# Mutating an antibody Fv against toxin RelE

Target, toxin RelE: MDYKIKFLKNVTEKDLPSLPIKIESRVNKAIQERLTVDPVNLGEPLYHSFKGFRRLRVGDYRIMYCADTTKHEVTIVTIGHRDTIYEKALKVLKNHVFQ

Starting Fv, numbered sequentially along each chain: VH: EVQLVESGGGLVQPGGSLRLSCAASGFTVNEGQMNWVRQAPGKGLEWVGEIKPKSQGGTTHYAESVKGRFTISRDDSKNSLYLQMNSLKTEDTAVYYCARPGNFLVQVGDKLRRIAPWGQGTTVTVSS VL: DIVMTQTPLSLSVTPGQPASISCKSSQSLDDDDDVTLLNWVLQKPGQSPQRLIYEVSNRDSGVPDRFSGSGSGTDFTLKISRVEAEDVGVYYCMQLEQRPTFGQGTKLEIK

Structure prediction before any mutation:
Amino acid sequence: MDYKIKFLKNVTEKDLPSLPIKIESRVNKAIQERLTVDPVNLGEPLYHSFKGFRRLRVGDYRIMYCADTTKHEVTIVTIGHRDTIYEKALKVLKNHVFQ
Amino acid sequence: EVQLVESGGGLVQPGGSLRLSCAASGFTVNEGQMNWVRQAPGKGLEWVGEIKPKSQGGTTHYAESVKGRFTISRDDSKNSLYLQMNSLKTEDTAVYYCARPGNFLVQVGDKLRRIAPWGQGTTVTVSS
Amino acid sequence: DIVMTQTPLSLSVTPGQPASISCKSSQSLDDDDDVTLLNWVLQKPGQSPQRLIYEVSNRDSGVPDRFSGSGSGTDFTLKISRVEAEDVGVYYCMQLEQRPTFGQGTKLEIK
């Protein structure tokens, strides 16, 4: 059964457009081909500050997401370079907690 | 809806200057890469230049045929892209398009749609 | 820059017959990843260009399934299984692996 992909607004408005075009295409393909099919096994769990979230690697970039196996939904939280993804993620999660 | 609309074309003499505008709606122009592409009368498409997203430093690159004469910029407050054309030559006569390259994803209801928007074009004629 | 060479530059086809357009790049568009940024763009008479095929073989929304793209490396092909009157226009291949470059265009006409 395929998972429905949902994107936080920051992903479609900022993260995806800001990627190099080649990386944007690879990320989109990875989301559509892997996260719709098996988001639990094809991505790695995250821990500590990011418990409950998972990541998928695309070259030097990371897709951070969470999967709801009951609703069959994947929410893409942020996308970024491996060196900056966790700082970006903290900002995104802070906004959702306080808002 | 995603849209790109060019304006500012017209008739100009060789050596003159002209500034083209490209107004975007449905997305933010500074967050993604943007291209200018031109088409001379009866000819094919020719890439003119690009501006990288703000997150990549907003750097610009140009085709050799226009380098040093054309400058691409954008204005976040107007969500617009510009092409400043100086020292115009008759060879610059063309329809000029702005475009968003790559796979631009837009959420429509529960579905993602891939689009690659092009504007309708604006005509520049460089003639004595 | 990567030079894109299209053949033929002009094509006249009887309605209902197939058409095939070749696009050859001056260097391989493949690398170690699973994505090749080779697109096909159609410019119908009096209109601006619009993307038809992205990433070699994927049809954009609303593009009839009689259009198909294929290829790898330096050799790419757009096929139309049965040409219709609405298919007239100029077809361009383009690559986005580096600085965007276009083929010369192939003008499709109906006999």

All structures and binding outcomes here were computed, not measured.

## Trial 1: heavy-chain G32N and I115T

Heavy-chain Gly32 grazed target Pro17, and Ile115 had no stable contact. The mutant was predicted to bind more tightly and became the template. Neither new side chain added contacts, but heavy-chain Gln56 gained a hydrogen bond to the target Leu19 backbone, and heavy-chain Arg114 settled against target Asn28. Any benefit was probably indirect.

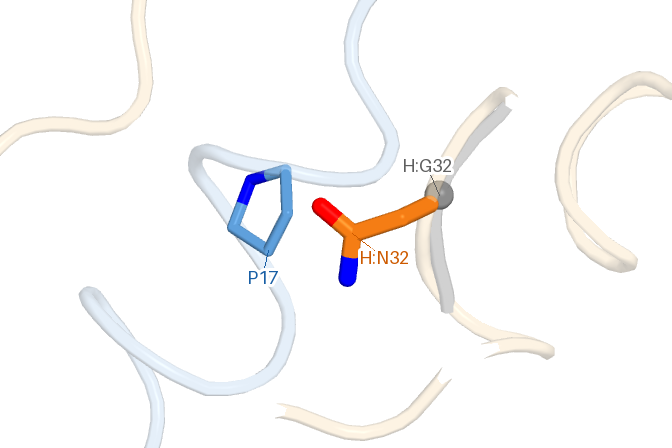
Heavy-chain G32N near target Pro17, with the old residue gray, the new one orange and the target blue. The close-ups each come from a single predicted structure, whose polar contacts are dashed; the text goes by what most predictions agree on, which may be fewer bonds.

## Trial 2: heavy-chain P101L and R114L

Heavy-chain Pro101 brushed target Ile21, while Arg114 rested against target Asn28. Computed binding was essentially unchanged, so the template stayed. Leu101 made no lasting contact, and Leu114 kept the Asn28 packing, which apparently needed no charge.

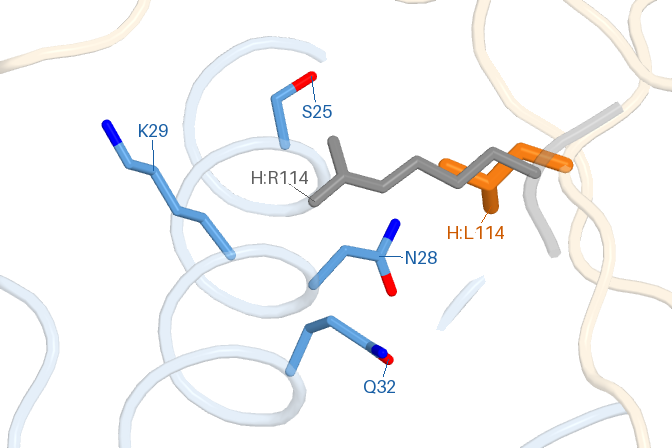
Heavy-chain R114L with target Ser25, Asn28, Lys29 and Gln32.

## Trial 3: heavy-chain T28N and R100N

Heavy-chain Thr28 skimmed target Glu13. Arg100 hydrogen-bonded to the target Pro17 backbone and formed a salt bridge with target Glu24. The pair was predicted to impair binding and was dropped. Neither asparagine engaged RelE. A short, neutral amide cannot replace arginine's reach and charge, making position 100 the likelier cause.

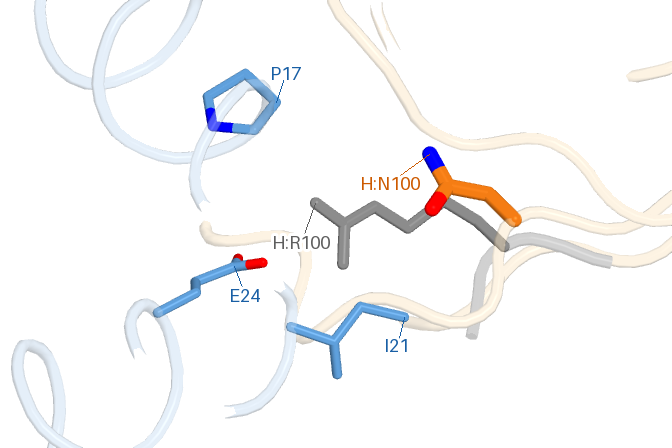
Heavy-chain R100N with target Pro17, Ile21 and Glu24.

## Trial 4: light-chain T36W and L37K

Light-chain Leu37 packed against target Lys22, which Thr36 only grazed. Computed binding went down sharply, and the template was kept. No reliable complex emerged, so the cause is conjecture: the new lysine may have repelled Lys22, or the tryptophan crowded the loop.

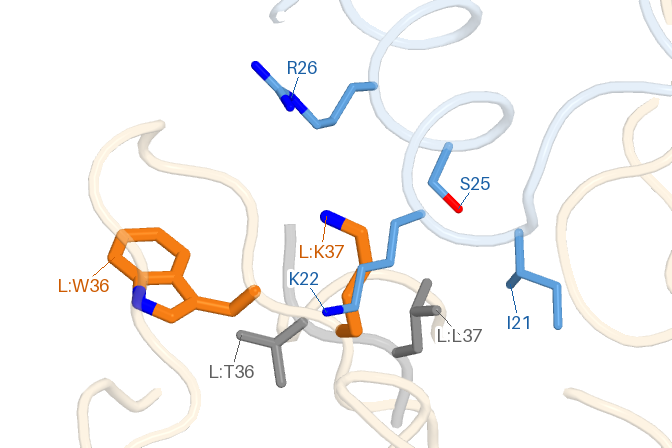
Light-chain L37K and T36W with target Ile21, Lys22, Ser25 and Arg26.

## Trial 5: light-chain D31E, V35Y and T36D

All three light-chain residues met target Lys22: Asp31 by a salt bridge, Val35 by a backbone hydrogen bond, and Thr36 marginally. Val35 also nestled among target Lys22, Ser25 and Arg26. The variant was predicted to bind far more weakly and was discarded. Its placement was uncertain, but tyrosine may have been too large for valine's niche.

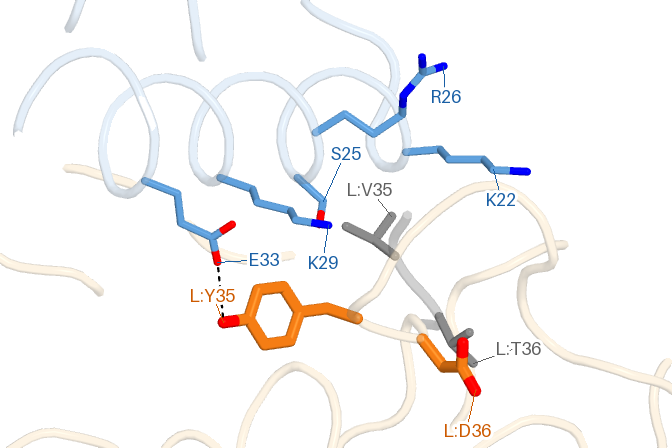
Light-chain V35Y and T36D with target Lys22, Ser25, Arg26, Lys29 and Glu33.

## Trial 6: heavy-chain N32T and G109Y, light-chain V35T

Heavy-chain Asn32 brushed target Pro17, heavy-chain Gly109 had no regular partner, and light-chain Val35 sat against target Lys22, Ser25 and Arg26. The set was computed to be highly unfavorable and was rejected. No dependable binding geometry remained. Threonine adds polarity to a packed site, and replacing glycine can strain a loop; either might have mattered.

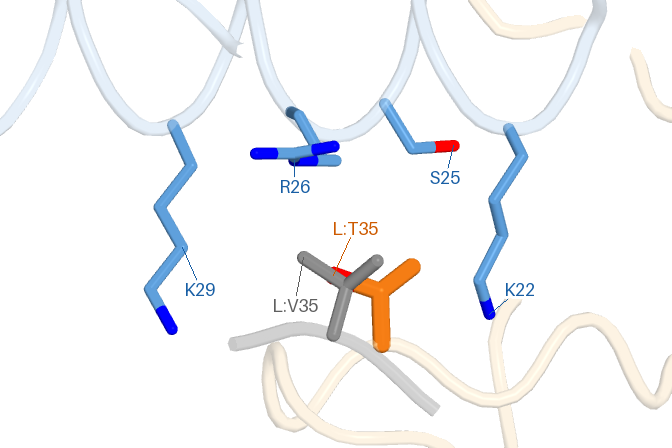
Light-chain V35T with target Lys22, Ser25, Arg26 and Lys29.

## Trial 7: heavy-chain P101L and F104Y, light-chain D31E

Heavy-chain Pro101 and Phe104 lightly touched target Ile21 and Pro17, respectively, and light-chain Asp31 paired with target Lys22. Predicted binding held about level, leaving the template in place. Tyr104 packed against Pro17, while Leu101 and Glu31 made no stable contacts. Heavy-chain Arg100 lost its salt bridge, but light-chain Asp33 gained one with target Arg26. Gains and losses may have cancelled.

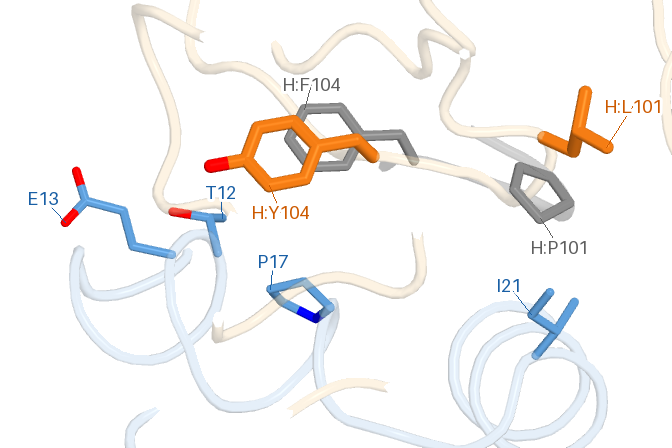
Heavy-chain F104Y and P101L with target Thr12, Glu13, Pro17 and Ile21.

## Trial 8: heavy-chain S55R and Q107Y, light-chain E55R

Heavy-chain Ser55 hydrogen-bonded to the target Ser18 backbone, and Gln107 grazed target Ile5 and Phe7. Light-chain Glu55 hydrogen-bonded to target Ser25. The modelled interface deteriorated severely, and the mutations were dropped. Tyr107 gained packing with target Phe7 and Thr12, and light-chain Arg55 reached target Lys29 and Gln32. However, heavy-chain Arg55 landed near target Lys14, so repulsion from this basic surface plausibly outweighed the added contacts.

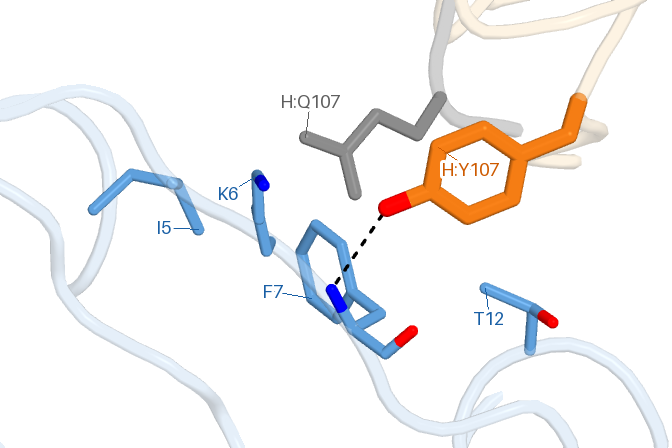
Heavy-chain Q107Y with target Ile5, Lys6, Phe7 and Thr12, the old binder superimposed on the new pose.

## Trial 9: heavy-chain Q33A, light-chain E55G

Heavy-chain Gln33 lay against target Ile21, and light-chain Glu55 hydrogen-bonded to target Ser25. Computed binding fell steeply, so the template stood. Ala33 merely grazed target Pro17, and Gly55 made no lasting contact. Both truncations probably removed useful interactions, though their effects were not separated.

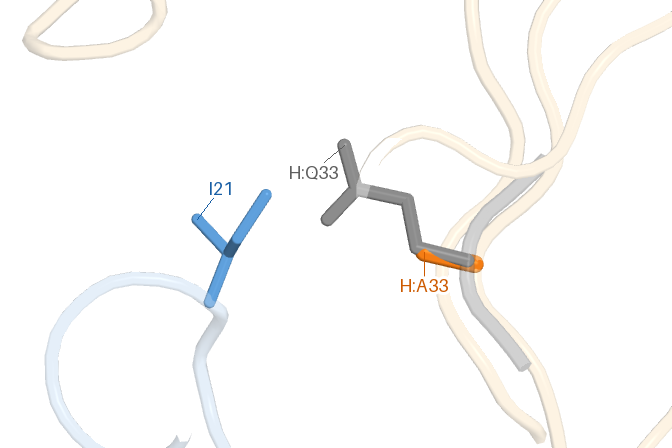
Heavy-chain Q33A with target Ile21.

## Trial 10: heavy-chain G102D and L105I, light-chain D31E

Heavy-chain Gly102 skimmed target Ile21 and Glu24, while Leu105 packed against target Phe7, Leu16 and Asn28. Light-chain Asp31 paired with target Lys22. This variant was predicted to bind more weakly and was set aside. Ile105 kept only Asn28, Glu31 lost the salt bridge, and Asp102 sat near the like-charged Glu24. Poorer packing and less favorable electrostatics may both have contributed.

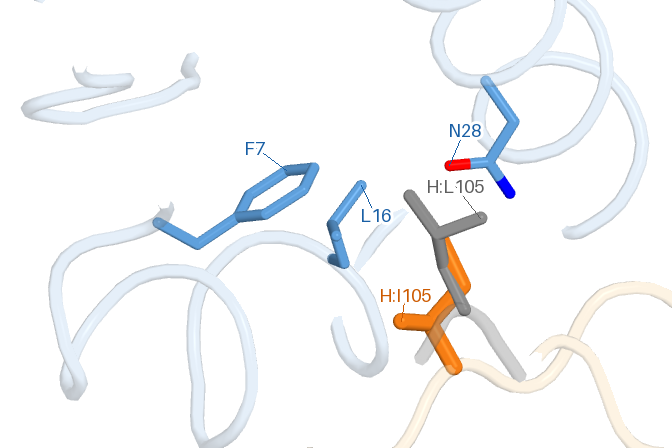
Heavy-chain L105I with target Phe7, Leu16 and Asn28.

## Trial 11: heavy-chain N103S and D110G

Heavy-chain Asn103 had glancing contact with target Glu24, Ser25 and Asn28, as did Asp110 with target Lys4. The modelled interface improved, making this the template. Ser103 still only brushed RelE and Gly110 had no stable contact, but heavy-chain Leu105 now reached target Ile31 and Gln32. The smaller residues may have let CDR-H3 settle more comfortably.

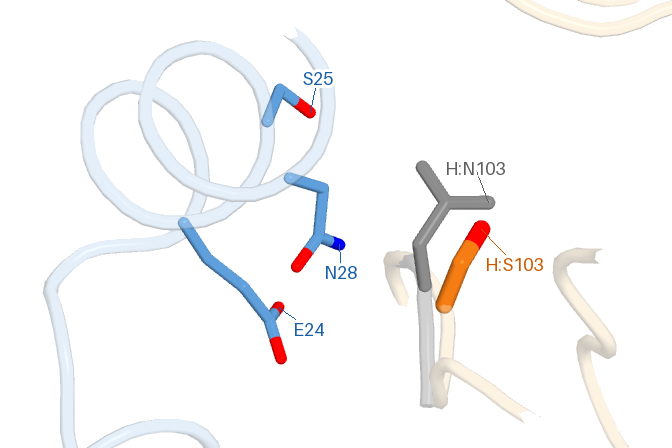
Heavy-chain N103S with target Glu24, Ser25 and Asn28.

## Trial 12: heavy-chain E31D and L112H

Heavy-chain Glu31 leaned on target Lys14 and shared a backbone hydrogen bond with target Ser18. Leu112 packed against target Ile5, Phe7 and Gln32. The mutations were predicted to impair binding greatly and were discarded. Asp31 held Ser18 but not Lys14, and His112 disengaged. The Fv shifted, and heavy-chain Arg100 lost its bonds to target Pro17 and Glu24. Polar histidine may have suited the hydrophobic patch poorly, and aspartate may have lacked reach.

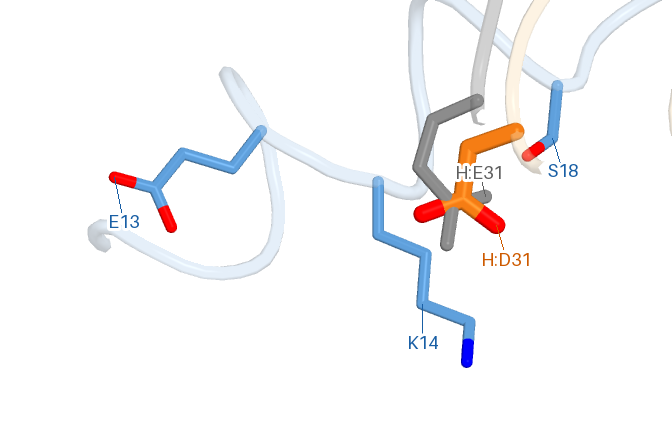
Heavy-chain E31D with target Glu13, Lys14 and Ser18.

## Trial 13: heavy-chain P101S and G102V

Heavy-chain Pro101 rested on target Ile21, and Gly102 grazed target Ile21 and Glu24. The pair was computed to be strongly unfavorable and was not kept. There was no trustworthy complex to inspect. Since proline had been replaced in two neutral trials, suspicion fell more on valine, which needs more room than glycine and restricts the backbone.

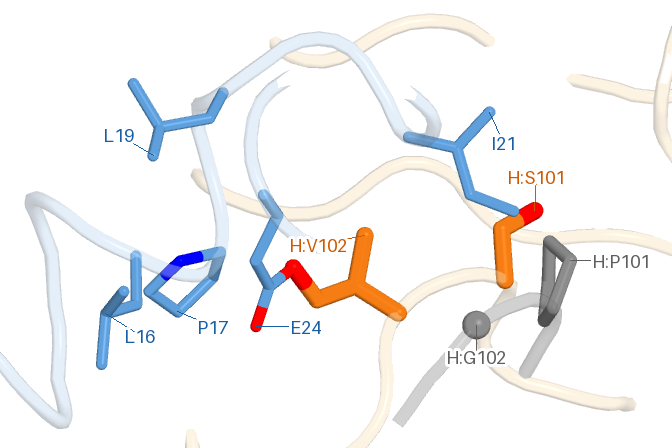
Heavy-chain G102V and P101S with target Leu16, Pro17, Leu19, Ile21 and Glu24.

## Trial 14: heavy-chain N30S and L112I, light-chain P100V

Heavy-chain Leu112 packed against target Ile5, Phe7 and Gln32, whereas heavy-chain Asn30 and light-chain Pro100 had no stable contacts. Computed binding went up, and all three mutations entered the template. Ile112 retained only Phe7, and the other two positions stayed unengaged. Heavy-chain Gln107 moved its hydrogen bond from target Ile5 to Thr12, and heavy-chain Ser55 regained its bond to target Ser18. These adjustments may have helped, but no single mutation can be credited.

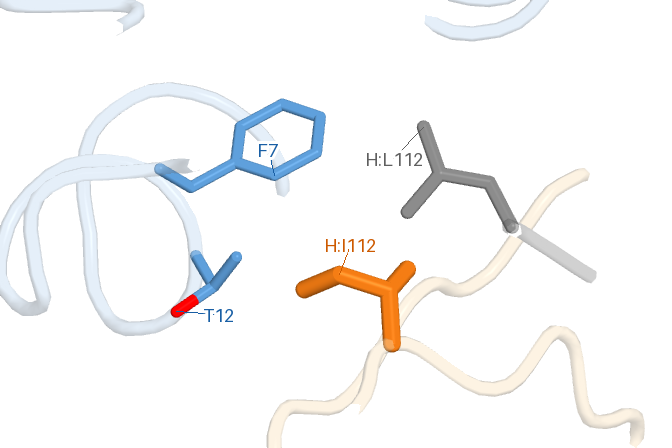
Heavy-chain L112I with target Phe7 and Thr12, the old binder superimposed on the new pose.

## Trial 15: heavy-chain R100S, light-chain D31R

Both residues formed salt bridges, heavy-chain Arg100 with target Glu24 and light-chain Asp31 with target Lys22. The mutant was predicted to bind much more weakly and was rejected. It could not be placed reliably on RelE, plausibly because one charge pair was removed and the other made repulsive.

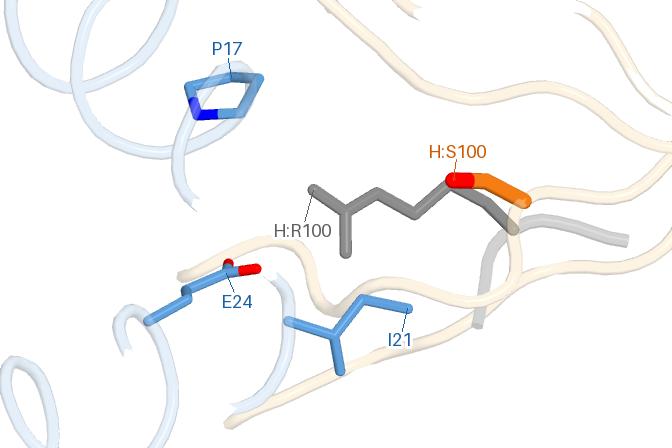
Heavy-chain R100S with target Pro17, Ile21 and Glu24.

## Trial 16: heavy-chain L105Y, light-chain E55Q

Heavy-chain Leu105 lay against target Asn28, and light-chain Glu55 hydrogen-bonded to target Ser25. The modelled interface deteriorated greatly, so the template was retained. Gln55 kept the hydrogen bond, and Tyr105 reached target Thr12, Leu16 and Glu24, but heavy-chain Gln33, Ser103 and Gln107 lost interactions. The larger ring may have displaced its neighbors, or the missing negative charge may have mattered.

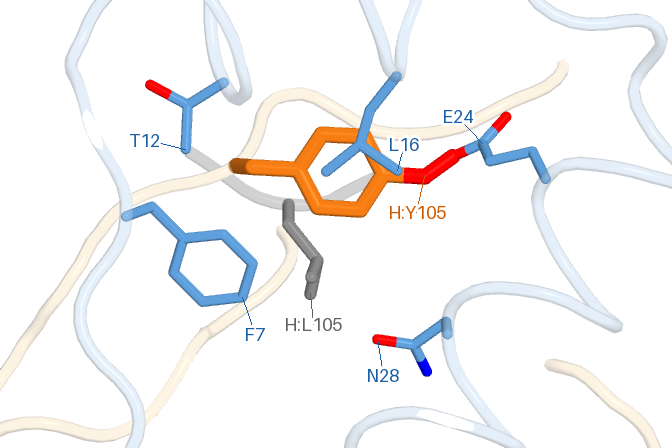
Heavy-chain L105Y with target Phe7, Thr12, Leu16, Glu24 and Asn28.

## The final design

The best design came from trial 14 and was predicted to bind far more tightly than the start, with a confidently modelled interface. It carried heavy-chain N30S, G32N, N103S, D110G, L112I and I115T, plus light-chain P100V.

Final sequence: VH: EVQLVESGGGLVQPGGSLRLSCAASGFTVSENQMNWVRQAPGKGLEWVGEIKPKSQGGTTHYAESVKGRFTISRDDSKNSLYLQMNSLKTEDTAVYYCARPGSFLVQVGGKIRRTAPWGQGTTVTVSS VL: DIVMTQTPLSLSVTPGQPASISCKSSQSLDDDDDVTLLNWVLQKPGQSPQRLIYEVSNRDSGVPDRFSGSGSGTDFTLKISRVEAEDVGVYYCMQLEQRVTFGQGTKLEIK

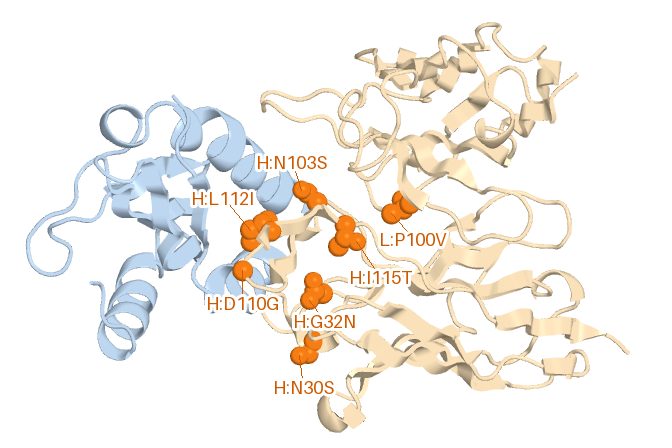
The final complex, with RelE pale blue, the Fv pale orange and side chains that differ from the start as orange spheres.

## What RelE wants from a binder

In the light chain, the predictions favored acidic residues facing RelE's basic helix: Asp31, Asp33 and Glu97 around target Lys22, Asp34 at target Arg26, and Glu55 at target Ser25. Aliphatic Val35 and Leu37 supplied the packing.

In the heavy chain, they favored a long positive side chain, Arg100, at target Glu24, and aliphatic residues at 105 and 112 against target Asn28 and Phe7. Glu31 and Gln33 had the length to pack against target Lys14 and Ile21. Polar Ser55 and Gln56 bonded to the target backbone around Ser18, Ser103 to target Asn28, and Gln107 to target Thr12.

Predicted gains came from modest changes, mostly at positions with little direct contact. Mutations always came in groups, so individual lessons remain inferences. Still, the predictions argued against adding positive charge near RelE's lysines, shortening contact residues, making packed aliphatic positions polar, or adding bulk at light-chain 35 and heavy-chain 102 and 105.